# Editing a nanobody against PqqD

The target is bacterial coenzyme PQQ synthesis protein D (PqqD): MKNKTKTRKLSANYMDIVFIKNADIQWRVKENGIVEVDMVNKGFFNSIAQKFFHRPRVSHIALDKYGTTLWLALDGTATVNDVLEKMKEAFPEEQDKMLNRVVQFLTTLESWKFISR

The starting binder is a 124-residue nanobody: QVQLVESGGGLVQAGGSLKVSCAASGRTISTYTMAWFRQAPGKEREFVSGIVPDGLTYYADSVKGRFTISRDNTKNTVSLQMDSLKPEDTAVYYCAARPGNIIGFFYPEDFHYWGQGTQVTVSS

Predicted complex (target, then binder):
Amino acid sequence: MKNKTKTRKLSANYMDIVFIKNADIQWRVKENGIVEVDMVNKGFFNSIAQKFFHRPRVSHIALDKYGTTLWLALDGTATVNDVLEKMKEAFPEEQDKMLNRVVQFLTTLESWKFISR
Amino acid sequence: QVQLVESGGGLVQAGGSLKVSCAASGRTISTYTMAWFRQAPGKEREFVSGIVPDGLTYYADSVKGRFTISRDNTKNTVSLQMDSLKPEDTAVYYCAARPGNIIGFFYPEDFHYWGQGTQVTVSS
């Protein structure tokens, strides 16, 4: 049986990556402190709505408190390690799993094109 | 007020495929964030995959590229297609729901409604 306790294999330089928010992504901090991100669905390219209205559909997606804190930590100079340390400071009760959670969320944001390296 | 029932679990050989499904009742899940979690014997419940109302999907690294989550709002169901199954995928798979179009860390505590689970066993 393979040992699942080795659950995440990072490149030697992953912790030094600086992720940049995609400049095309509109976002705001709401009154309750939560970040809301706009996603433009380009899949409307051939839809009936695209043909008659000439507007892309925009989705409004809230980030939870962890996502909000992580998103705001991406200031254009923060490394993955800097983001991790900020998250540990903000959520001290979650520290034992924080690395895996931060990496998983960054990977997801990258896959959605919300951020890039 | 949302009841979730998983189905489709079973025994499958390593390298095989299996699809589990989650039927929801009580309310439509079209505005809910849906997720699959799993729990192997002696381990904590862990996130597997999620899908938000707007169709964005999210996967744990251990299953990315092998599992596909989908939603059918007309049938009020969420499904997880599991390909290239490994013995370490053996677990009880749970469907979970929370209201809203929200992404984040997807901790089990953040989900309001849970199914009873369906057993998936992958033999070598």

Residues are numbered sequentially along each chain, not by an antibody scheme. All structures and binding changes here are computed rather than measured.

The site combines a target strand, Ser59 to Leu63, with neighboring helices. The binder's CDR3 loop pairs with the target backbone at Ala62 and Asp64 and reaches nonpolar side chains on the helices, while CDR2 lies against target Met39, Thr108 and Trp112. Both chains have a Phe105.

Each step edits the incumbent, the best design so far. Edits carry forward only when their variant replaces it.

## Step 1: D54N+N101T

With D54N+N101T, predicted binding weakens sharply. In the incumbent, binder Asp54 hydrogen-bonds to target Ser59, and binder Asn101 to the target backbone at His60 and Ala62. The variant cannot be placed reliably, and the effects of its edits cannot be separated.

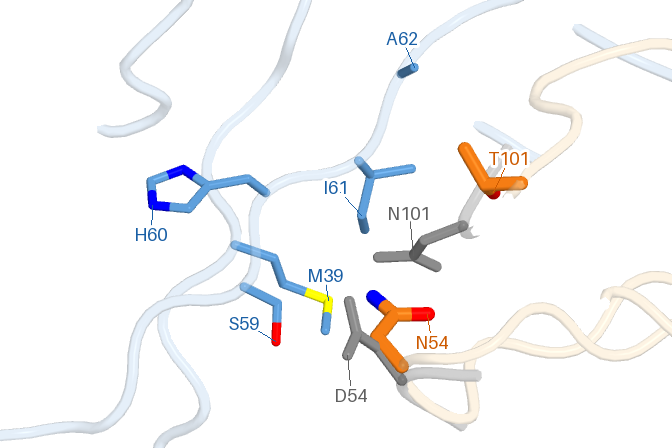
D54N+N101T is laid onto the earlier pose, with old side chains in gray, new ones in orange, and target Met39 and Ser59 to Ala62 in blue. Dashes in these pictures mark polar contacts in a single prediction; the text goes by what most predictions agree on, which may be fewer bonds.

## Step 2: F105A

For the binder carrying F105A, the modelled association is disfavored relative to the incumbent. Binder Phe105 fills a largely nonpolar pocket formed by target Tyr66, Leu70, Met87, Met98, Arg101, Val102 and Phe105. Alanine only grazes target Asp64. Binder Phe106 picks up contacts nearby, but these apparently cannot make up for the vacated pocket.

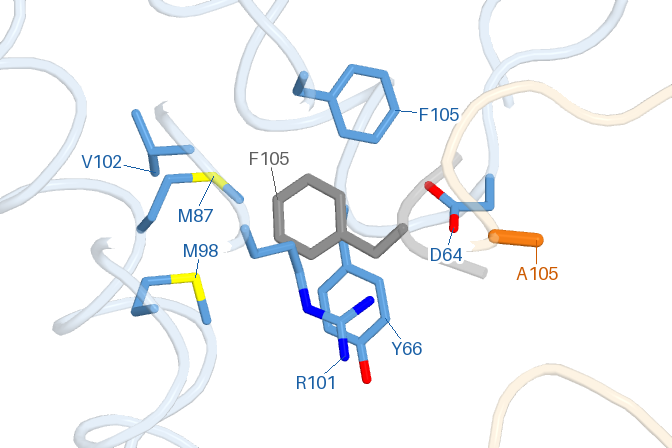
F105A is shown with target Asp64, Tyr66, Met87 and Val102.

## Step 3: V52I

With the incumbent as the baseline, V52I leaves predicted affinity about level. Valine at this CDR2 position has no consistent partner, whereas the larger isoleucine reaches target Ile61. The added contact brings no clear benefit, and the edit is set aside.

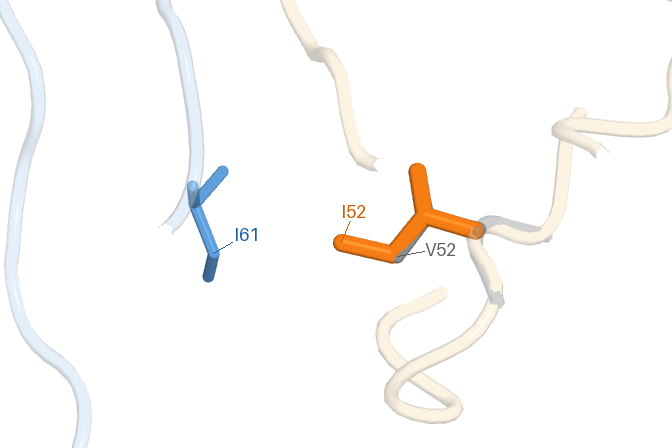
V52I is shown beside target Ile61.

## Step 4: L56T

The L56T variant loses much of its predicted affinity. Binder Leu56 rests against target Met39 and Trp112, and with threonine no dependable pose emerges. A shorter, polar side chain probably covers this hydrophobic patch poorly.

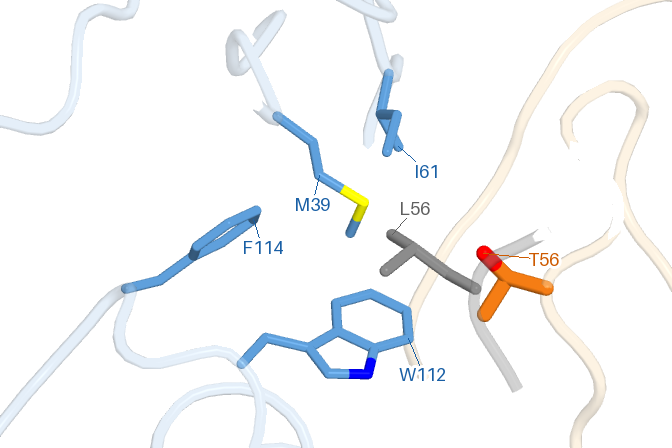
L56T appears with target Met39, Ile61, Trp112 and Phe114.

## Step 5: N101P+Y107K

With N101P+Y107K, computed affinity falls. The binder adopts a different pose, in which its Pro101 meets target Phe105, Thr108 and Trp112 instead of the strand. Proline has no backbone NH to donate, which may disfavor strand pairing. Binder Lys107 retains contact with target Tyr66 and forms a salt bridge with target Glu94. Neither edit can be blamed alone.

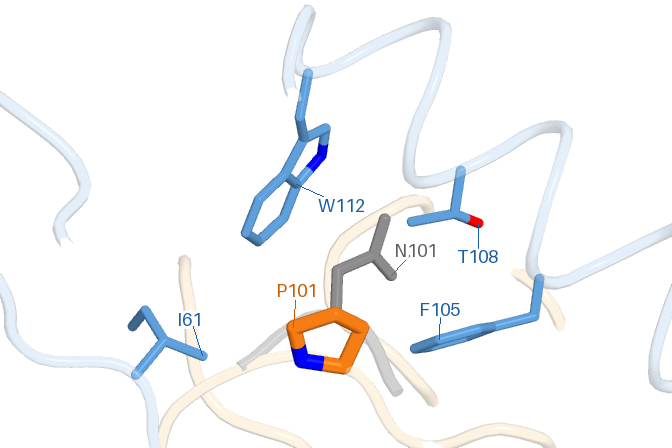
N101P is shown with target Ile61, Phe105, Thr108 and Trp112, the old binder laid onto the new pose.

## Step 6: D54S

Owing to D54S, the modelled complex strengthens, and this variant becomes the incumbent. Binder Ser54 gives up the aspartate's hydrogen bond to target Ser59 and only brushes the surface, while binder Tyr58 gains contact with target Phe105. One possible reading is that stripping water from the charged aspartate costs more than its hydrogen bond returns.

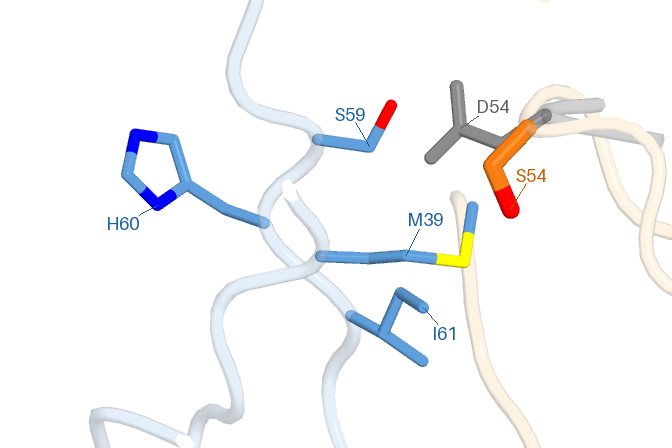
D54S appears with target Met39, Ser59, His60 and Ile61.

## Step 7: I103L

With I103L, predicted binding improves, and the edit is kept. Binder Leu103 preserves the backbone hydrogen bonds to target Ala62 and Asp64 and the packing against target Leu63 and Phe105, but leaves target Ile61 and Trp112. Elsewhere, binder Leu56 reaches target Phe114, and binder Tyr58 and Asp61 engage target Gln104. Moving the side chain's branch outward may let the binder settle more comfortably.

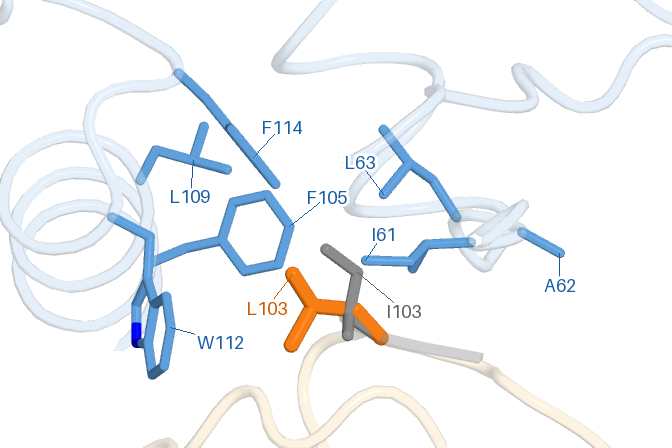
I103L is shown among target Ile61, Leu63, Phe105 and Trp112.

## Step 8: Y59R+L103F

For the binder carrying Y59R+L103F, the computed association is strongly disfavored. In the incumbent, binder Tyr59 merely skims target Gln104 and Thr108, whereas binder Leu103 nestles against target Leu63 and Phe105. A phenyl ring may crowd that space, but with paired edits and no reliable pose, the cause stays uncertain.

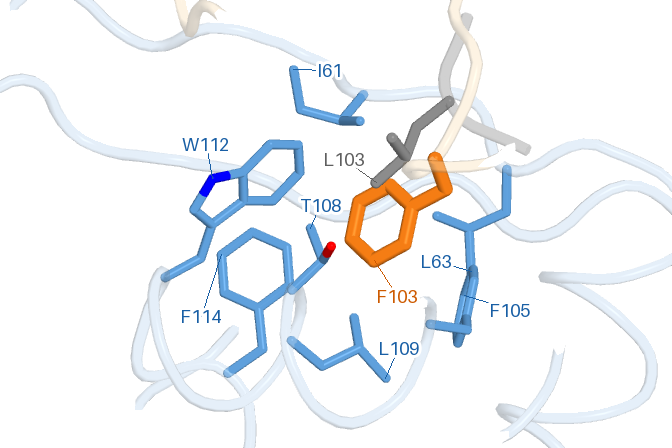
L103F is shown among target Leu63, Phe105, Leu109 and Trp112.

## Step 9: T28S+Y58S

Relative to the incumbent, T28S+Y58S keeps predicted affinity near baseline and is not adopted. Binder position 28, in CDR1, has no lasting target contact either way. Binder Ser58 exchanges the ring's packing against target Gln104 and Phe105 for a hydrogen bond to target Thr108, plausibly an even trade.

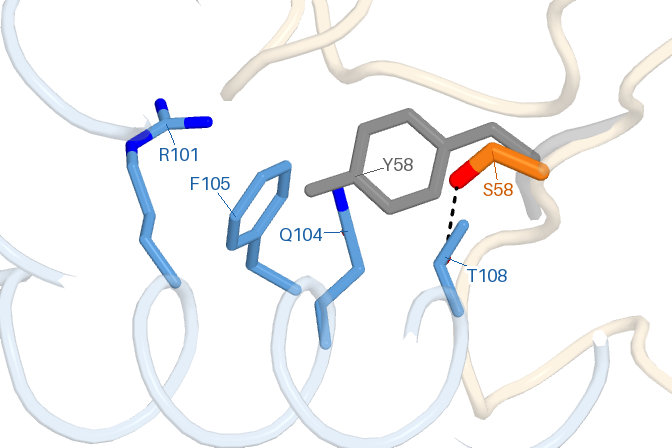
Y58S appears with target Arg101, Gln104, Phe105 and Thr108.

## Step 10: Y107G

The Y107G variant suffers a large loss of predicted affinity. Binder Tyr107, in CDR3, lies against target Tyr66 and Arg101 and hydrogen-bonds to target Glu94. Glycine retains only a glancing contact with that arginine. Lost packing and a more flexible loop may both contribute in this background.

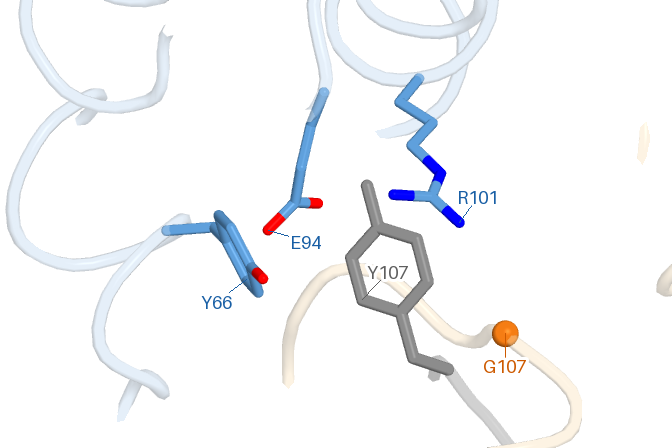
Y107G is shown with target Tyr66, Glu94 and Arg101.

## Step 11: V52I+Y58H

With V52I+Y58H, computed affinity rises, and both edits enter the incumbent. Binder Ile52 again reaches target Ile61. Binder His58 keeps tyrosine's packing against target Gln104, Phe105 and Thr108 and adds a hydrogen bond to that threonine, combining a flat ring with polar nitrogens. V52I alone is neutral in step 3, which hints at a role for histidine, but the background differs and the gain belongs to the pair.

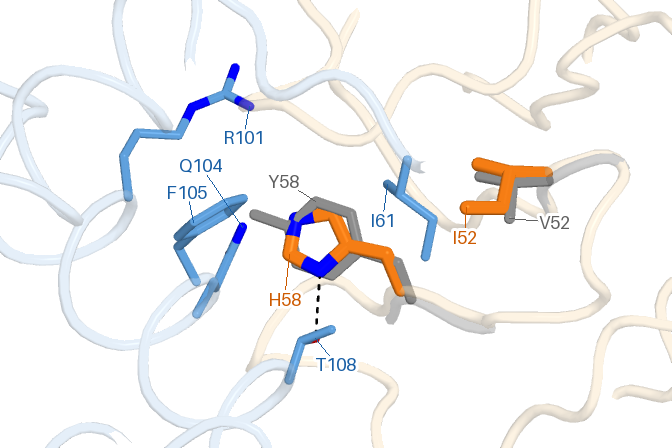
V52I+Y58H appears with target Ile61, Gln104, Phe105 and Thr108.

## Step 12: F105Y

Owing to F105Y, the modelled complex weakens greatly. Binder Tyr105 loses the pocket contacts and the backbone hydrogen bonds involving target Asp64 and Arg101, remaining only marginally near the aspartate. The pocket probably offers the added hydroxyl neither room nor a polar partner.

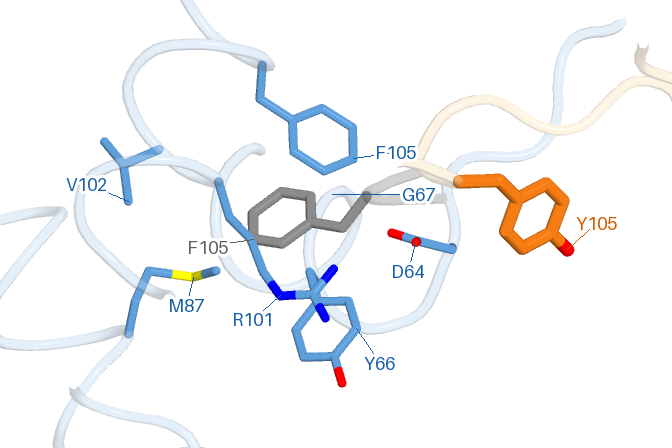
F105Y is shown with target Asp64, Tyr66, Met87 and Arg101.

## Step 13: N101L+Y107F

With N101L+Y107F, predicted binding weakens severely. Binder Leu101 still touches target Ile61 and pairs with target Ala62, but its nonpolar side chain cannot hydrogen-bond to the backbone of target His60. Binder Phe107 keeps target Arg101 while trading target Tyr66 and Glu94 for Gln104. The salt bridge from binder Glu44 to target Lys97 also disappears. This step alone cannot apportion the loss.

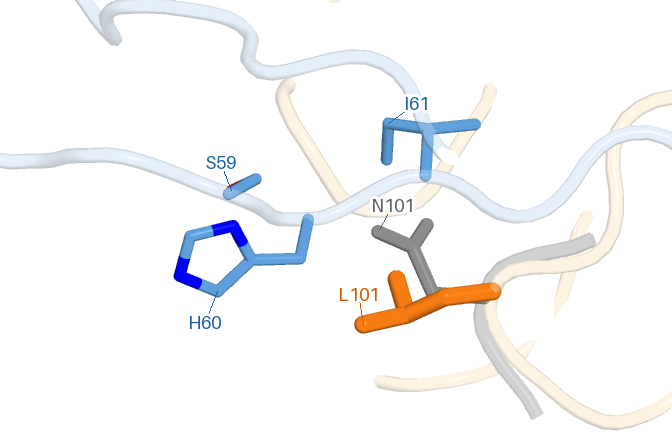
N101L appears beside target Ser59, His60 and Ile61.

## Step 14: G55S+Y107F

For the binder carrying G55S+Y107F, the predicted association is on par with the incumbent, which stays. Binder Ser55, like glycine, scarcely reaches target Trp112. Binder Phe107 maintains the packing against target Tyr66, Glu94 and Arg101, so the hydroxyl seems dispensable. This points to N101L as the likelier source of the loss in step 13.

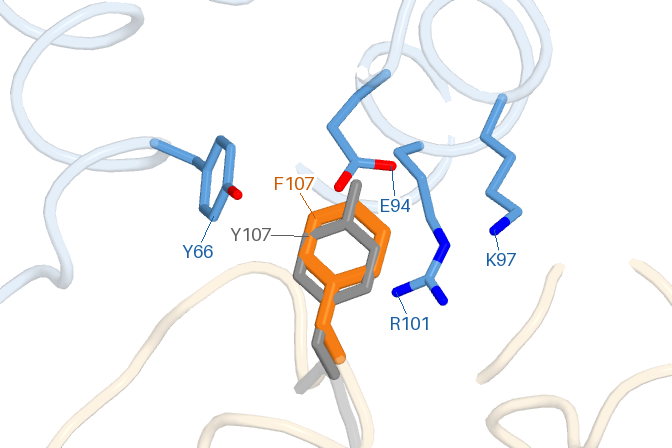
Y107F is shown with target Tyr66, Glu94, Lys97 and Arg101.

## Step 15: Y59H+L103N

Against the incumbent, Y59H+L103N lowers computed affinity steeply, and no trustworthy pose results. Binder position 59 is peripheral, while asparagine at binder position 103 would bring a polar amide to target Leu63 and Phe105. That mismatch is a plausible cause, although, as in step 8, both positions change together.

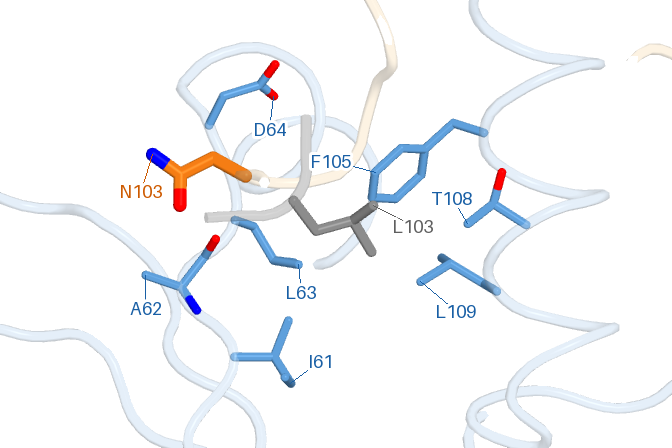
L103N is shown among target Ala62, Leu63, Asp64 and Phe105.

## Step 16: G55R+L103I

The G55R+L103I variant loses predicted affinity. Binder Arg55 finds no stable partner. Binder Ile103 retains its backbone pairing but shifts its packing from target Leu63 to Ile61. The result agrees with the preference for leucine in step 7, though arginine may contribute.

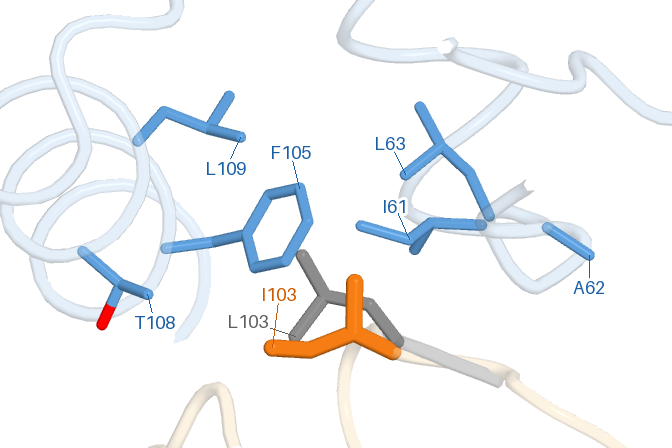
L103I appears with target Ile61, Ala62, Leu63 and Phe105.

## Step 17: L56I+Y107G

With L56I+Y107G, expected affinity stays about where it was, and the incumbent stands. Binder Ile56 keeps target Trp112 and Phe114 and adds target Met39 and Ile61, while binder Gly107 again sheds the ring's contacts. Broader CDR2 packing may offset the large penalty seen in step 10, but the incumbent has also changed since then, so the contacts do not settle the matter.

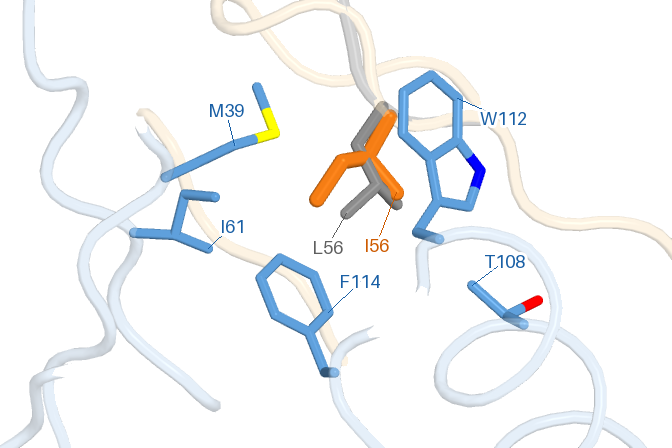
L56I is shown with target Met39, Ile61, Trp112 and Phe114.

## The resulting design

The best design carries V52I+D54S+Y58H+I103L and is predicted to bind far better than the starting nanobody: QVQLVESGGGLVQAGGSLKVSCAASGRTISTYTMAWFRQAPGKEREFVSGIIPSGLTHYADSVKGRFTISRDNTKNTVSLQMDSLKPEDTAVYYCAARPGNILGFFYPEDFHYWGQGTQVTVSS

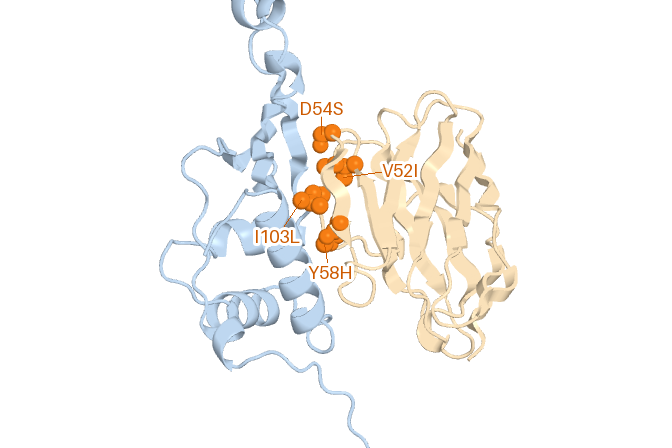
The final complex shows the target in pale blue and the binder in pale orange, with the changed side chains as orange spheres.

## What PqqD wants from a binder

The predictions favor a CDR3 that pairs with the target strand and fills the nonpolar spaces beside it. Binder Phe105 suits the pocket, where both alanine and tyrosine fare worse. Leucine is preferred to isoleucine at binder position 103, and Asn101 appears to contribute through its hydrogen bond to the target backbone. Variants replacing that asparagine, or placing phenylalanine or asparagine at 103, all lose ground, though each carries a second edit. An aromatic ring is the safer choice at binder position 107, where glycine's effect depends on context.

In the binder's CDR2, the predictions favor a branched hydrocarbon over threonine at 56, a small neutral serine over aspartate at 54, and Ile52 together with His58. Overall, they argue against polar groups on the hydrophobic patches and favor hydrogen bonds that leave close packing intact.